The target was a late competence development ComFB family protein from Thermithiobacillus.

Target sequence: MEFENVHNYFEHLVFNQVRKQLQDVSQDFCEDVACVALNSLPPRYVRQSVDLLFYMSIEESKEMEGRVEAAVTQAIEYVSTRMRDREGI

Starting antibody Fv, numbered sequentially along each chain: VH: EVQLVESGGDLVKPGGSLKLSCAASGFTFGPSMMSWVRQTPDKRLEWVATIQGPGLKTYYPDSVKGRFTISRDNAKNTLYLQMSSLKSEDSAMYYCARLAKENNEMEFYWGQGTLVTVSA VL: DIVMTQSPSSLTVTAGEKVTMSCTSSQSLYFAPAEINVLTWYQQKPGQPPKVLIYWASTRYSGVPDRFTGSGSGTDFTLTISSVQAEDLAVYYCQNYRPDYQTFGGGTKLELK

A model of the two together, with the target as the first chain:
Amino acid sequence: MEFENVHNYFEHLVFNQVRKQLQDVSQDFCEDVACVALNSLPPRYVRQSVDLLFYMSIEESKEMEGRVEAAVTQAIEYVSTRMRDREGI
Amino acid sequence: EVQLVESGGDLVKPGGSLKLSCAASGFTFGPSMMSWVRQTPDKRLEWVATIQGPGLKTYYPDSVKGRFTISRDNAKNTLYLQMSSLKSEDSAMYYCARLAKENNEMEFYWGQGTLVTVSA
Amino acid sequence: DIVMTQSPSSLTVTAGEKVTMSCTSSQSLYFAPAEINVLTWYQQKPGQPPKVLIYWASTRYSGVPDRFTGSGSGTDFTLTISSVQAEDLAVYYCQNYRPDYQTFGGGTKLELK
Repeated sequence: MEFENVHNYFEHLVFNQVRKQLQDVSQDFCEDVACVALNSLPPRYVRQSVDLLFYMSIEESKEMEGRVEAAVTQAIEYVSTRMRDREGI
Repeated sequence: EVQLVESGGDLVKPGGSLKLSCAASGFTFGPSMMSWVRQTPDKRLEWVATIQGPGLKTYYPDSVKGRFTISRDNAKNTLYLQMSSLKSEDSAMYYCARLAKENNEMEFYWGQGTLVTVSA
Repeated sequence: DIVMTQSPSSLTVTAGEKVTMSCTSSQSLYFAPAEINVLTWYQQKPGQPPKVLIYWASTRYSGVPDRFTGSGSGTDFTLTISSVQAEDLAVYYCQNYRPDYQTFGGGTKLELK
């Protein structure tokens, strides 16, 4: 029994936003940002993301993209602040 | 053997009303998202309405919002389009359409169309 | 609102020629949850309803000949016919589709000499 088709809805959205907002930074930084952003978003699991094309409106898609964009922006600030604090120690 | 058969197209005067029907078979109708799409005499395709399956959510472009009502009768496997305040711009071939994903493949079905003519 | 613009409006070519036509949307058609572009190409022959050729920008529908290729992403999409045949005489439409909004391009009419 495999669960390959059950995914967190926000994963690809977060990864896409990390790629848009960050260039020329370490992989570890991008991954830390992605984890923080995903943990700040409510759990939402879907079976086969293409099925959303039949249920999810353009309006809902834009609202979710905006929430994810903000979550990634906040995650960047959070991770950056933690790195500066560690250097001060 | 998916079949979509439209009926109810007619000649009507401006300001009139008309109800189109689409008889569906060969698929599970109740959960299916269904749409009406029209083709005007200049061959442009225009979406006119969508109804989602069990949720009953409906969507319309601004050009027909408030004048057209999409509905369905799942017991009869029939999709409807109630048109009112008809204008000459509404003259078109009206198609019933189904876009679905079945067995991990997309399926696209269009009926043969029913002709609506709005003229004085 | 999403506006779909097709060009050219018509083409006249000889059988065997390569044909390229474009479809441009006013907004990105990228659907990030599934990592696809929601763009469909249709062929409509006289007296028939439209038939799908390509969906998700580049996936050929079952039974569609290999000479039909869809490409592009975001806002710019192309349908290519590598070697036009007589049965390809039709109008070709692009479409964006979502539950709450569907839009079609104005079409490209393909004629053969």

All structures were modelled, and whether a substitution strengthened, weakened or preserved binding was decided by computation rather than measurement.

The first variant combined heavy-chain Asn104Tyr in CDR-H3 with light-chain Tyr97Phe in CDR-L3. Asn104 had hydrogen-bonded to target Gln48, while Tyr97 had only grazed target Leu53 and Phe54. In terms of predicted binding, the pair was neither a gain nor a loss, and the starting design remained the reference. Tyr104 hydrogen-bonded to target Arg47 and lay against Arg47 and Gln48, and Phe97 rested on Phe54. One hydrogen bond had apparently been traded for another of similar worth.

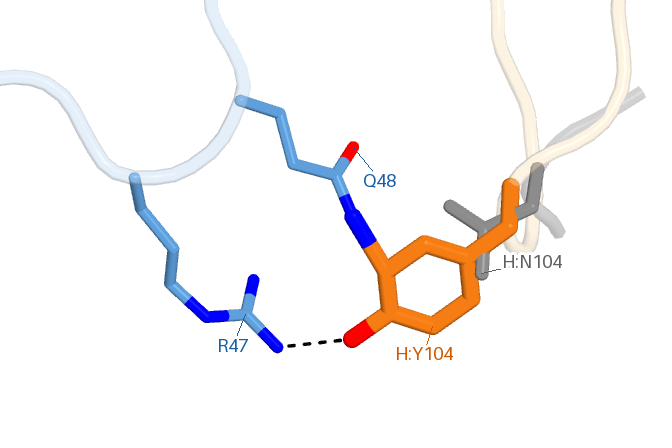
Heavy-chain Asn104Tyr beside target Arg47 and Gln48, with the old side chain gray, the new one orange and target residues blue. These views use one predicted model apiece and draw its polar contacts as dashes; the description keeps to bonds found in a majority of the models.

Light-chain Tyr97Lys and Asp100Glu were built from the reference. Tyr97 had sat at the edge of target Leu53 and Phe54, and Asp100 had touched target Ser57 and Ile58, hydrogen-bonding to the Ile58 backbone. This variant was predicted to be much the weaker binder and was dropped. It gave no reliable bound structure, so any cause was speculative: lysine would bring a charge near hydrophobic residues, and glutamate might be too long for the backbone bond.

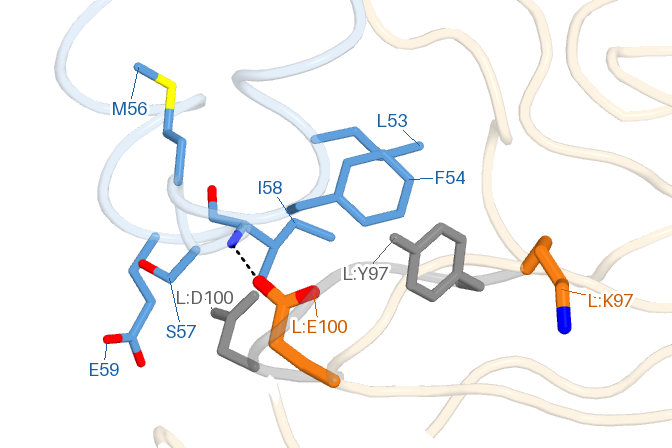
Light-chain Tyr97Lys and Asp100Glu with target Leu53, Phe54 and Met56 through Glu59.

Light-chain Trp56Val, in CDR-L2, was paired with light-chain Asp100Gln. The tryptophan had covered target Val50, and the aspartate had held the target's Ile58 backbone. The prediction classed the variant as affinity-reducing, and it was set aside. Its placement on the target was too uncertain to read contacts from. Valine offers far less surface than tryptophan and glutamine is longer than aspartate, so either could have been responsible.

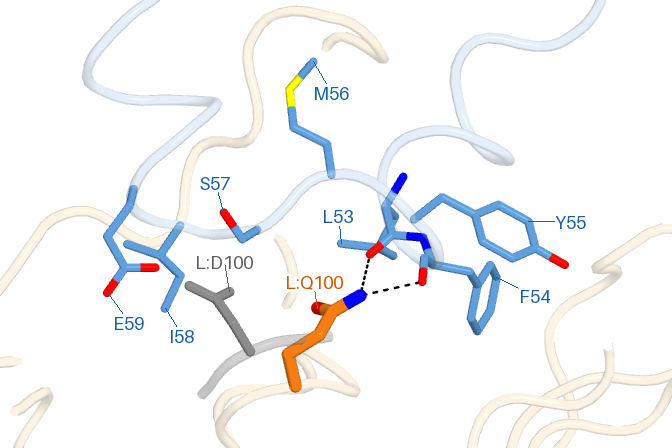
Light-chain Asp100Gln with the target stretch from Leu53 to Glu59.

Light-chain Tyr97Phe was tried again, now with light-chain Asp100Asn, replacing the residues next to target Leu53 and Phe54 and next to target Ser57 and Ile58, respectively. Binding-wise, the variant was computed to be essentially unchanged, so the reference stood. Phe97 again met Phe54. Asn100 kept the Ser57 contact and the Ile58 backbone bond, no longer packed against Ile58, and added a hydrogen bond to target Glu59. This suggested that a short polar shape mattered more here than negative charge.

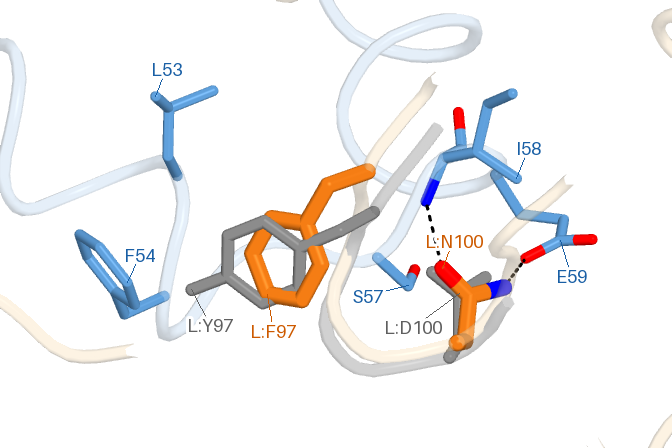
Light-chain Tyr97Phe and Asp100Asn with target Leu53, Phe54, Ser57, Ile58 and Glu59.

Heavy-chain Lys101Tyr in CDR-H3 came with light-chain Pro33Leu in CDR-L1. Lys101 had formed a salt bridge with target Asp51, hydrogen-bonded to Gln48 and lain across Val50 and Phe54. Pro33 had touched target Tyr9 and Leu13 and made a backbone hydrogen bond to Ser49. The expectation from modelling was that the pair strengthened binding, and it became the reference.

Tyr101 gave up both polar interactions but packed against target Gln48, Val50 and Phe54. Leu33 kept proline's contacts, reached target Leu52 and Met56, and added a backbone bond to His12. Light-chain Phe31 and Ala32 picked up target Ser61 and Glu65, respectively, while heavy-chain Asn104 lost its Gln48 bond and light-chain Asp100 its Ile58 packing. Greater hydrophobic burial probably outweighed these losses, though the two substitutions could not be credited separately.

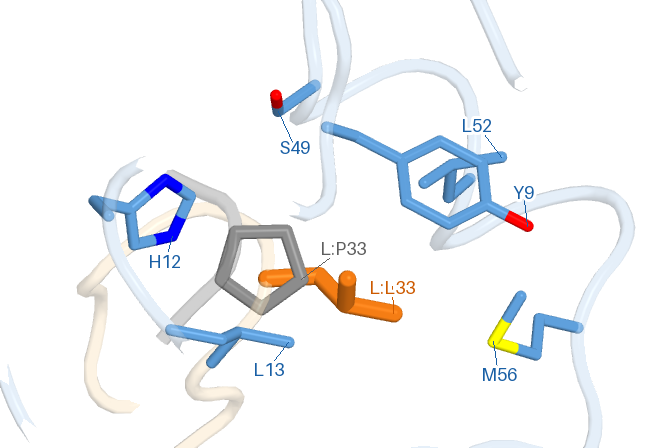
Light-chain Pro33Leu among target Tyr9, His12, Leu13, Ser49, Leu52 and Met56.

Heavy-chain Gly30Ser and Leu99Val altered a CDR-H1 residue with no consistent target contact and a CDR-H3 residue that only brushed target Phe54. For predicted binding, they were neither an advance nor a setback, and were not kept. Ser30 also made no lasting contact, while Val99 settled against Phe54. A smaller aliphatic side chain seemed sufficient there.

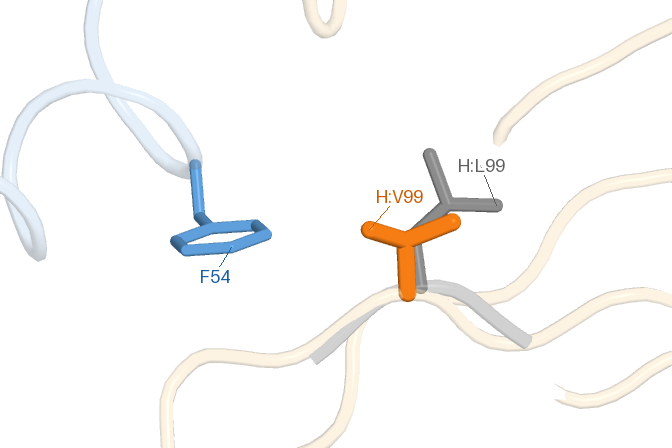
Heavy-chain Leu99Val next to target Phe54.

Heavy-chain Gln52Glu and light-chain Ala34Thr were introduced together. Gln52, in CDR-H2, had hydrogen-bonded to the backbone of target Phe54, and Ala34 had fitted against target Ser49 and Val50. The variant was modelled as the weaker binder and was discarded. Glu52 lost the bond and only skimmed Phe54 and Tyr55, plausibly because a carboxylate cannot donate a hydrogen bond as an amide can. Thr34 exchanged Val50 for target Leu52, and heavy-chain Tyr101 lost Gln48. New packing by nearby residues evidently did not compensate.

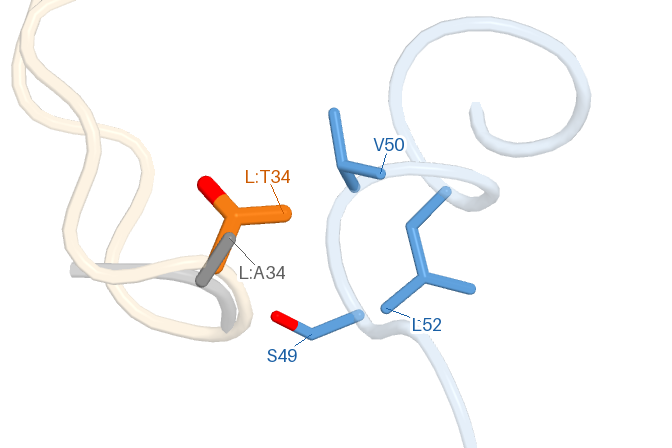
Light-chain Ala34Thr with target Ser49, Val50 and Leu52.

Light-chain Phe31Asn accompanied light-chain Asp100Ser. Phe31 had rested on target Leu52, Leu53 and Ser61. Asp100 had touched target Ser57 and bonded to the Ile58 backbone, close to the like charge of Glu59. The variant was predicted to be strongly affinity-reducing and was not adopted. No trustworthy complex emerged. Taking an aromatic ring off two leucines may have cost more than removing the charge repulsion could repay, and serine may have fallen short of the backbone.

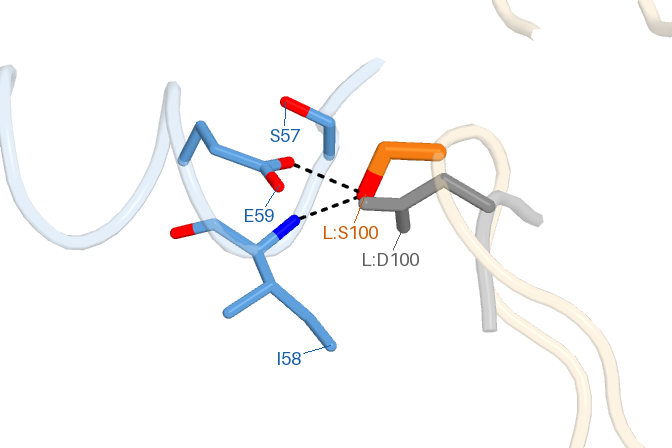
Light-chain Asp100Ser near target Ser57, Ile58 and Glu59.

Light-chain Gln27Ile and Ala32Tyr both fell in CDR-L1. Gln27 had hydrogen-bonded to target Lys62, and Ala32 had touched target Glu65 and bonded through its backbone to His12. Binding-wise, the prediction was that the variant was impaired, so the reference stayed. Ile27 made no stable contact. Tyr32 lay on target His12, Leu13 and Asn16, but light-chain residues 32 and 33 both lost their backbone bonds to His12, and Phe31 left Ser61. The bulky ring may have displaced the loop.

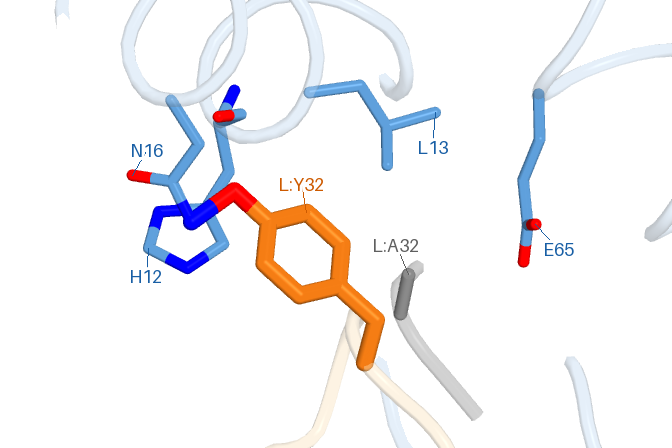
Light-chain Ala32Tyr with target His12, Leu13, Asn16 and Glu65.

Light-chain Ala34Leu and Trp56Phe changed two residues that had both touched target Val50, with Ala34 also touching Ser49. The pair was expected to weaken binding and was left behind. Leu34 spread over target Ser49, Val50, Leu52 and Leu53, while Phe56 shifted from Val50 to Leu53 and light-chain Ala32 lost Glu65. The broader packing did not explain the decline. Position 34 may have had little room to spare, or Val50 may have needed the larger tryptophan ring.

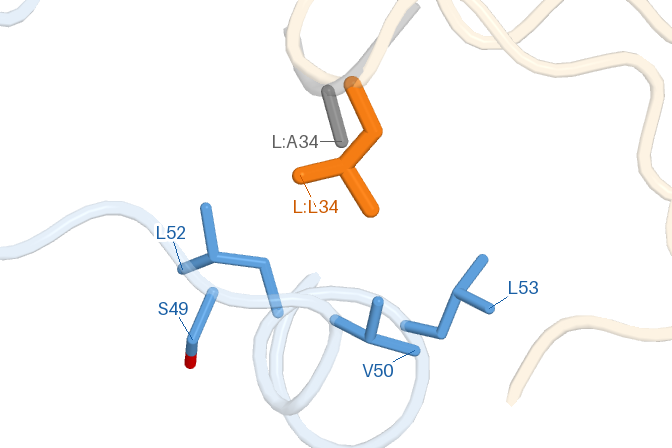
Light-chain Ala34Leu against target Ser49, Val50, Leu52 and Leu53.

Light-chain Ala32His was combined with light-chain Ile36Phe. Ala32 had contacted target His12 and Glu65, and Ile36 had leaned on target Leu53. In predicted binding, this was a large step backward from the reference, which was retained. His32 kept only Glu65, and Phe36 covered target Val50 as well as Leu53. Light-chain Leu33 lost its His12 backbone bond and Ala34 lost Val50. As with Tyr32, added bulk seemed to unseat CDR-L1, although Phe36 could have shared the blame.

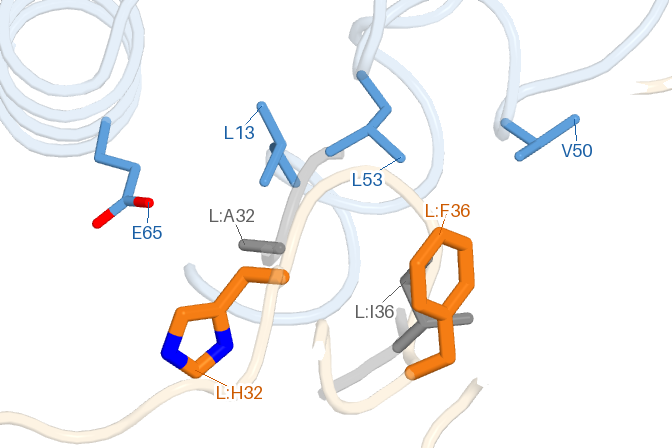
Light-chain Ala32His and Ile36Phe with target Leu13, Val50, Leu53 and Glu65.

Heavy-chain Met33Asn in CDR-H1 and light-chain Pro99Thr in CDR-L3 replaced two residues that had packed against target Phe54, the proline also touching Met56. This variant was computed to be the stronger binder and took over as the reference. Asn33 and Thr99 each hydrogen-bonded to the Phe54 backbone. Thr99 also packed against target Phe54 and Tyr55, and heavy-chain Pro54 reached Tyr55. Satisfying backbone groups near the end of this target helix probably helped, though neither substitution was tested alone.

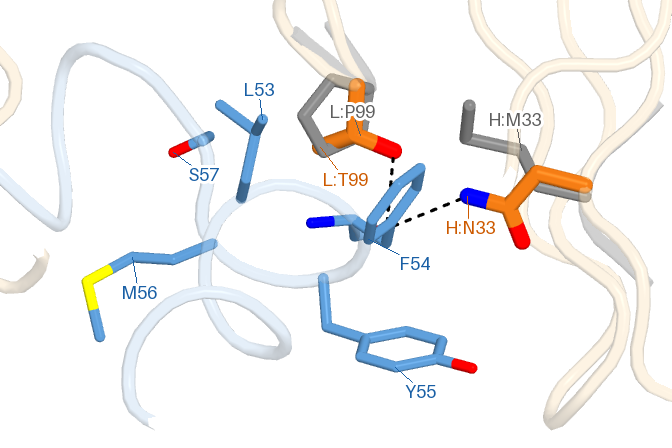
Heavy-chain Met33Asn and light-chain Pro99Thr with target Leu53 through Ser57.

Light-chain Phe31Trp and Asp100Trp replaced the ring on target Leu52 and Leu53 and the short side chain at target Ser57 and Ile58. The calculation classed the variant as sharply affinity-reducing, and it went no further. The model found no dependable binding arrangement. Tryptophan may have been too large at either site, particularly in place of aspartate.

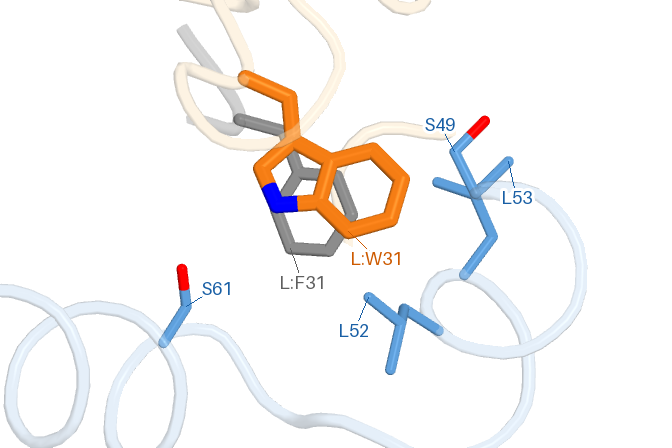
Light-chain Phe31Trp with target Ser49, Leu52, Leu53 and Ser61.

Light-chain Leu33Phe was paired with light-chain Thr99Val. Leu33 had sat among target Tyr9, Leu13, Leu52 and Met56, with a backbone bond to Ser49. Thr99 had touched target Phe54 and Tyr55 and bonded to the Phe54 backbone. Predicted binding was improved, and the variant became the reference.

Phe33 kept all of leucine's contacts and extended to target Ser61, Met64 and Glu65. Val99 retained the packing without the hydrogen bond, and heavy-chain Pro54 lost Tyr55. Fuller occupation of the largely hydrophobic pocket between the target's helices was the likeliest explanation, although valine's share was unknown. The threonine hydroxyl appeared dispensable in this setting.

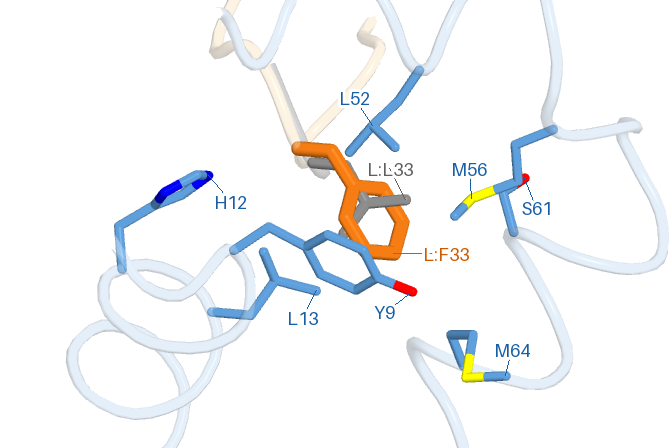
Light-chain Leu33Phe among target Tyr9, His12, Leu13, Leu52, Met56, Ser61 and Met64.

Light-chain Tyr97Gln and Tyr101Met removed two CDR-L3 rings, the first then lying on target Leu53 and Phe54 and the second only glancing off Ile58. The pair was expected to leave binding about the same and was not carried forward. Gln97 kept just a faint Leu53 contact, whereas Met101 packed against Ile58. Heavy-chain Gln52 gained a bond to the target's Tyr55 backbone, and heavy-chain Asn104 lost one to Gln48. The gains and losses seemed to cancel.

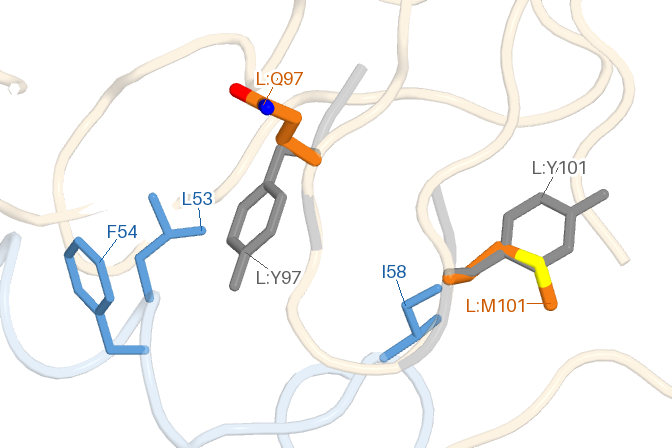
Light-chain Tyr97Gln and Tyr101Met with target Leu53, Phe54 and Ile58.

Heavy-chain Asn104Asp and light-chain Phe31Tyr changed a hydrogen-bond partner of target Gln48 and the ring on target Leu52 and Leu53. In modelled binding, they were a major step backward, and the reference was unchanged. The complex could not be placed with confidence, leaving the cause open. The tyrosine hydroxyl may have been unwelcome near the leucines, or the new charge may have been repelled by target Asp51.

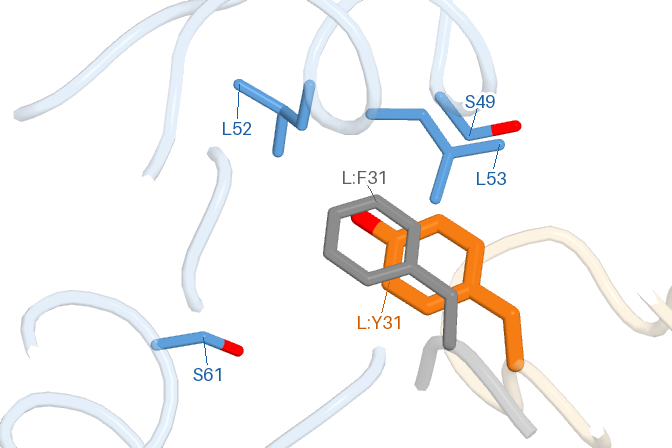
Light-chain Phe31Tyr with target Ser49, Leu52, Leu53 and Ser61.

Heavy-chain Tyr101Ile was combined with light-chain Phe33Pro, which restored the starting residue. Tyr101 had covered target Gln48, Val50 and Phe54, and Phe33 had filled the pocket running from target Tyr9 to Met64 and Glu65. The variant was predicted to be by far the weaker binder and was dropped. Ile101 lost Gln48, as did heavy-chain Asn104. Pro33 kept only Tyr9, Leu13 and the Ser49 backbone bond. Emptying much of the pocket probably contributed, consistent with the gains that had accompanied leucine and phenylalanine there.

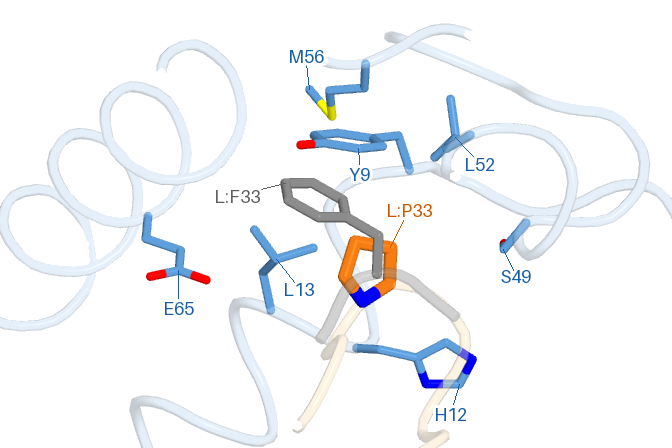
Light-chain Phe33Pro with target Tyr9, His12, Leu13, Ser49, Leu52, Met56 and Glu65.

The best design carried heavy-chain Met33Asn and Lys101Tyr with light-chain Pro33Phe and Pro99Val. It was predicted to bind far better than the start, with a confidently modelled interface.

Final sequences: VH: EVQLVESGGDLVKPGGSLKLSCAASGFTFGPSNMSWVRQTPDKRLEWVATIQGPGLKTYYPDSVKGRFTISRDNAKNTLYLQMSSLKSEDSAMYYCARLAYENNEMEFYWGQGTLVTVSA VL: DIVMTQSPSSLTVTAGEKVTMSCTSSQSLYFAFAEINVLTWYQQKPGQPPKVLIYWASTRYSGVPDRFTGSGSGTDFTLTISSVQAEDLAVYYCQNYRVDYQTFGGGTKLELK

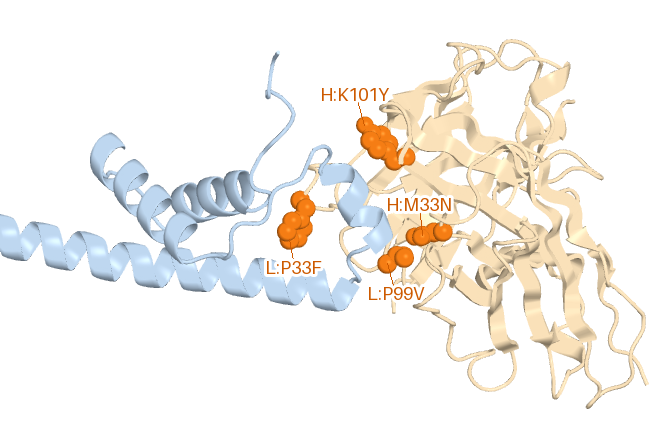
The final complex, with the target pale blue, the binder pale orange and side chains that differ from the start shown as orange spheres.

Overall, the predictions favored hydrophobic coverage of the target's Ser49 to Tyr55 helix and the adjoining pocket. At light-chain 33, they favored a large nonpolar side chain, best of all phenylalanine, reaching target Tyr9, Leu13, Leu52, Met56 and Met64. Target Phe54 was best surrounded by heavy-chain Tyr101, Leu99 and Met106 and light-chain Val99, with the amides of heavy-chain Asn33 and Gln52 bonding to its backbone. The salt bridge to target Asp51 was expendable. Light-chain Phe31 and Trp56 covered target Leu52, Leu53 and Val50, while light-chain Arg98 and a short Asp or Asn at 100 supplied hydrogen bonds along target Met56 to Ser61.

Because substitutions came in pairs, the cautions were inferences. The predictions disfavored enlarging light-chain Ala32 or Ala34, replacing light-chain Phe31 or Trp56, shrinking light-chain 33, and putting anything tried other than Asp or Asn at light-chain 100. Variants that introduced a charge at heavy-chain 52 or 104, or at light-chain 97, also fared poorly.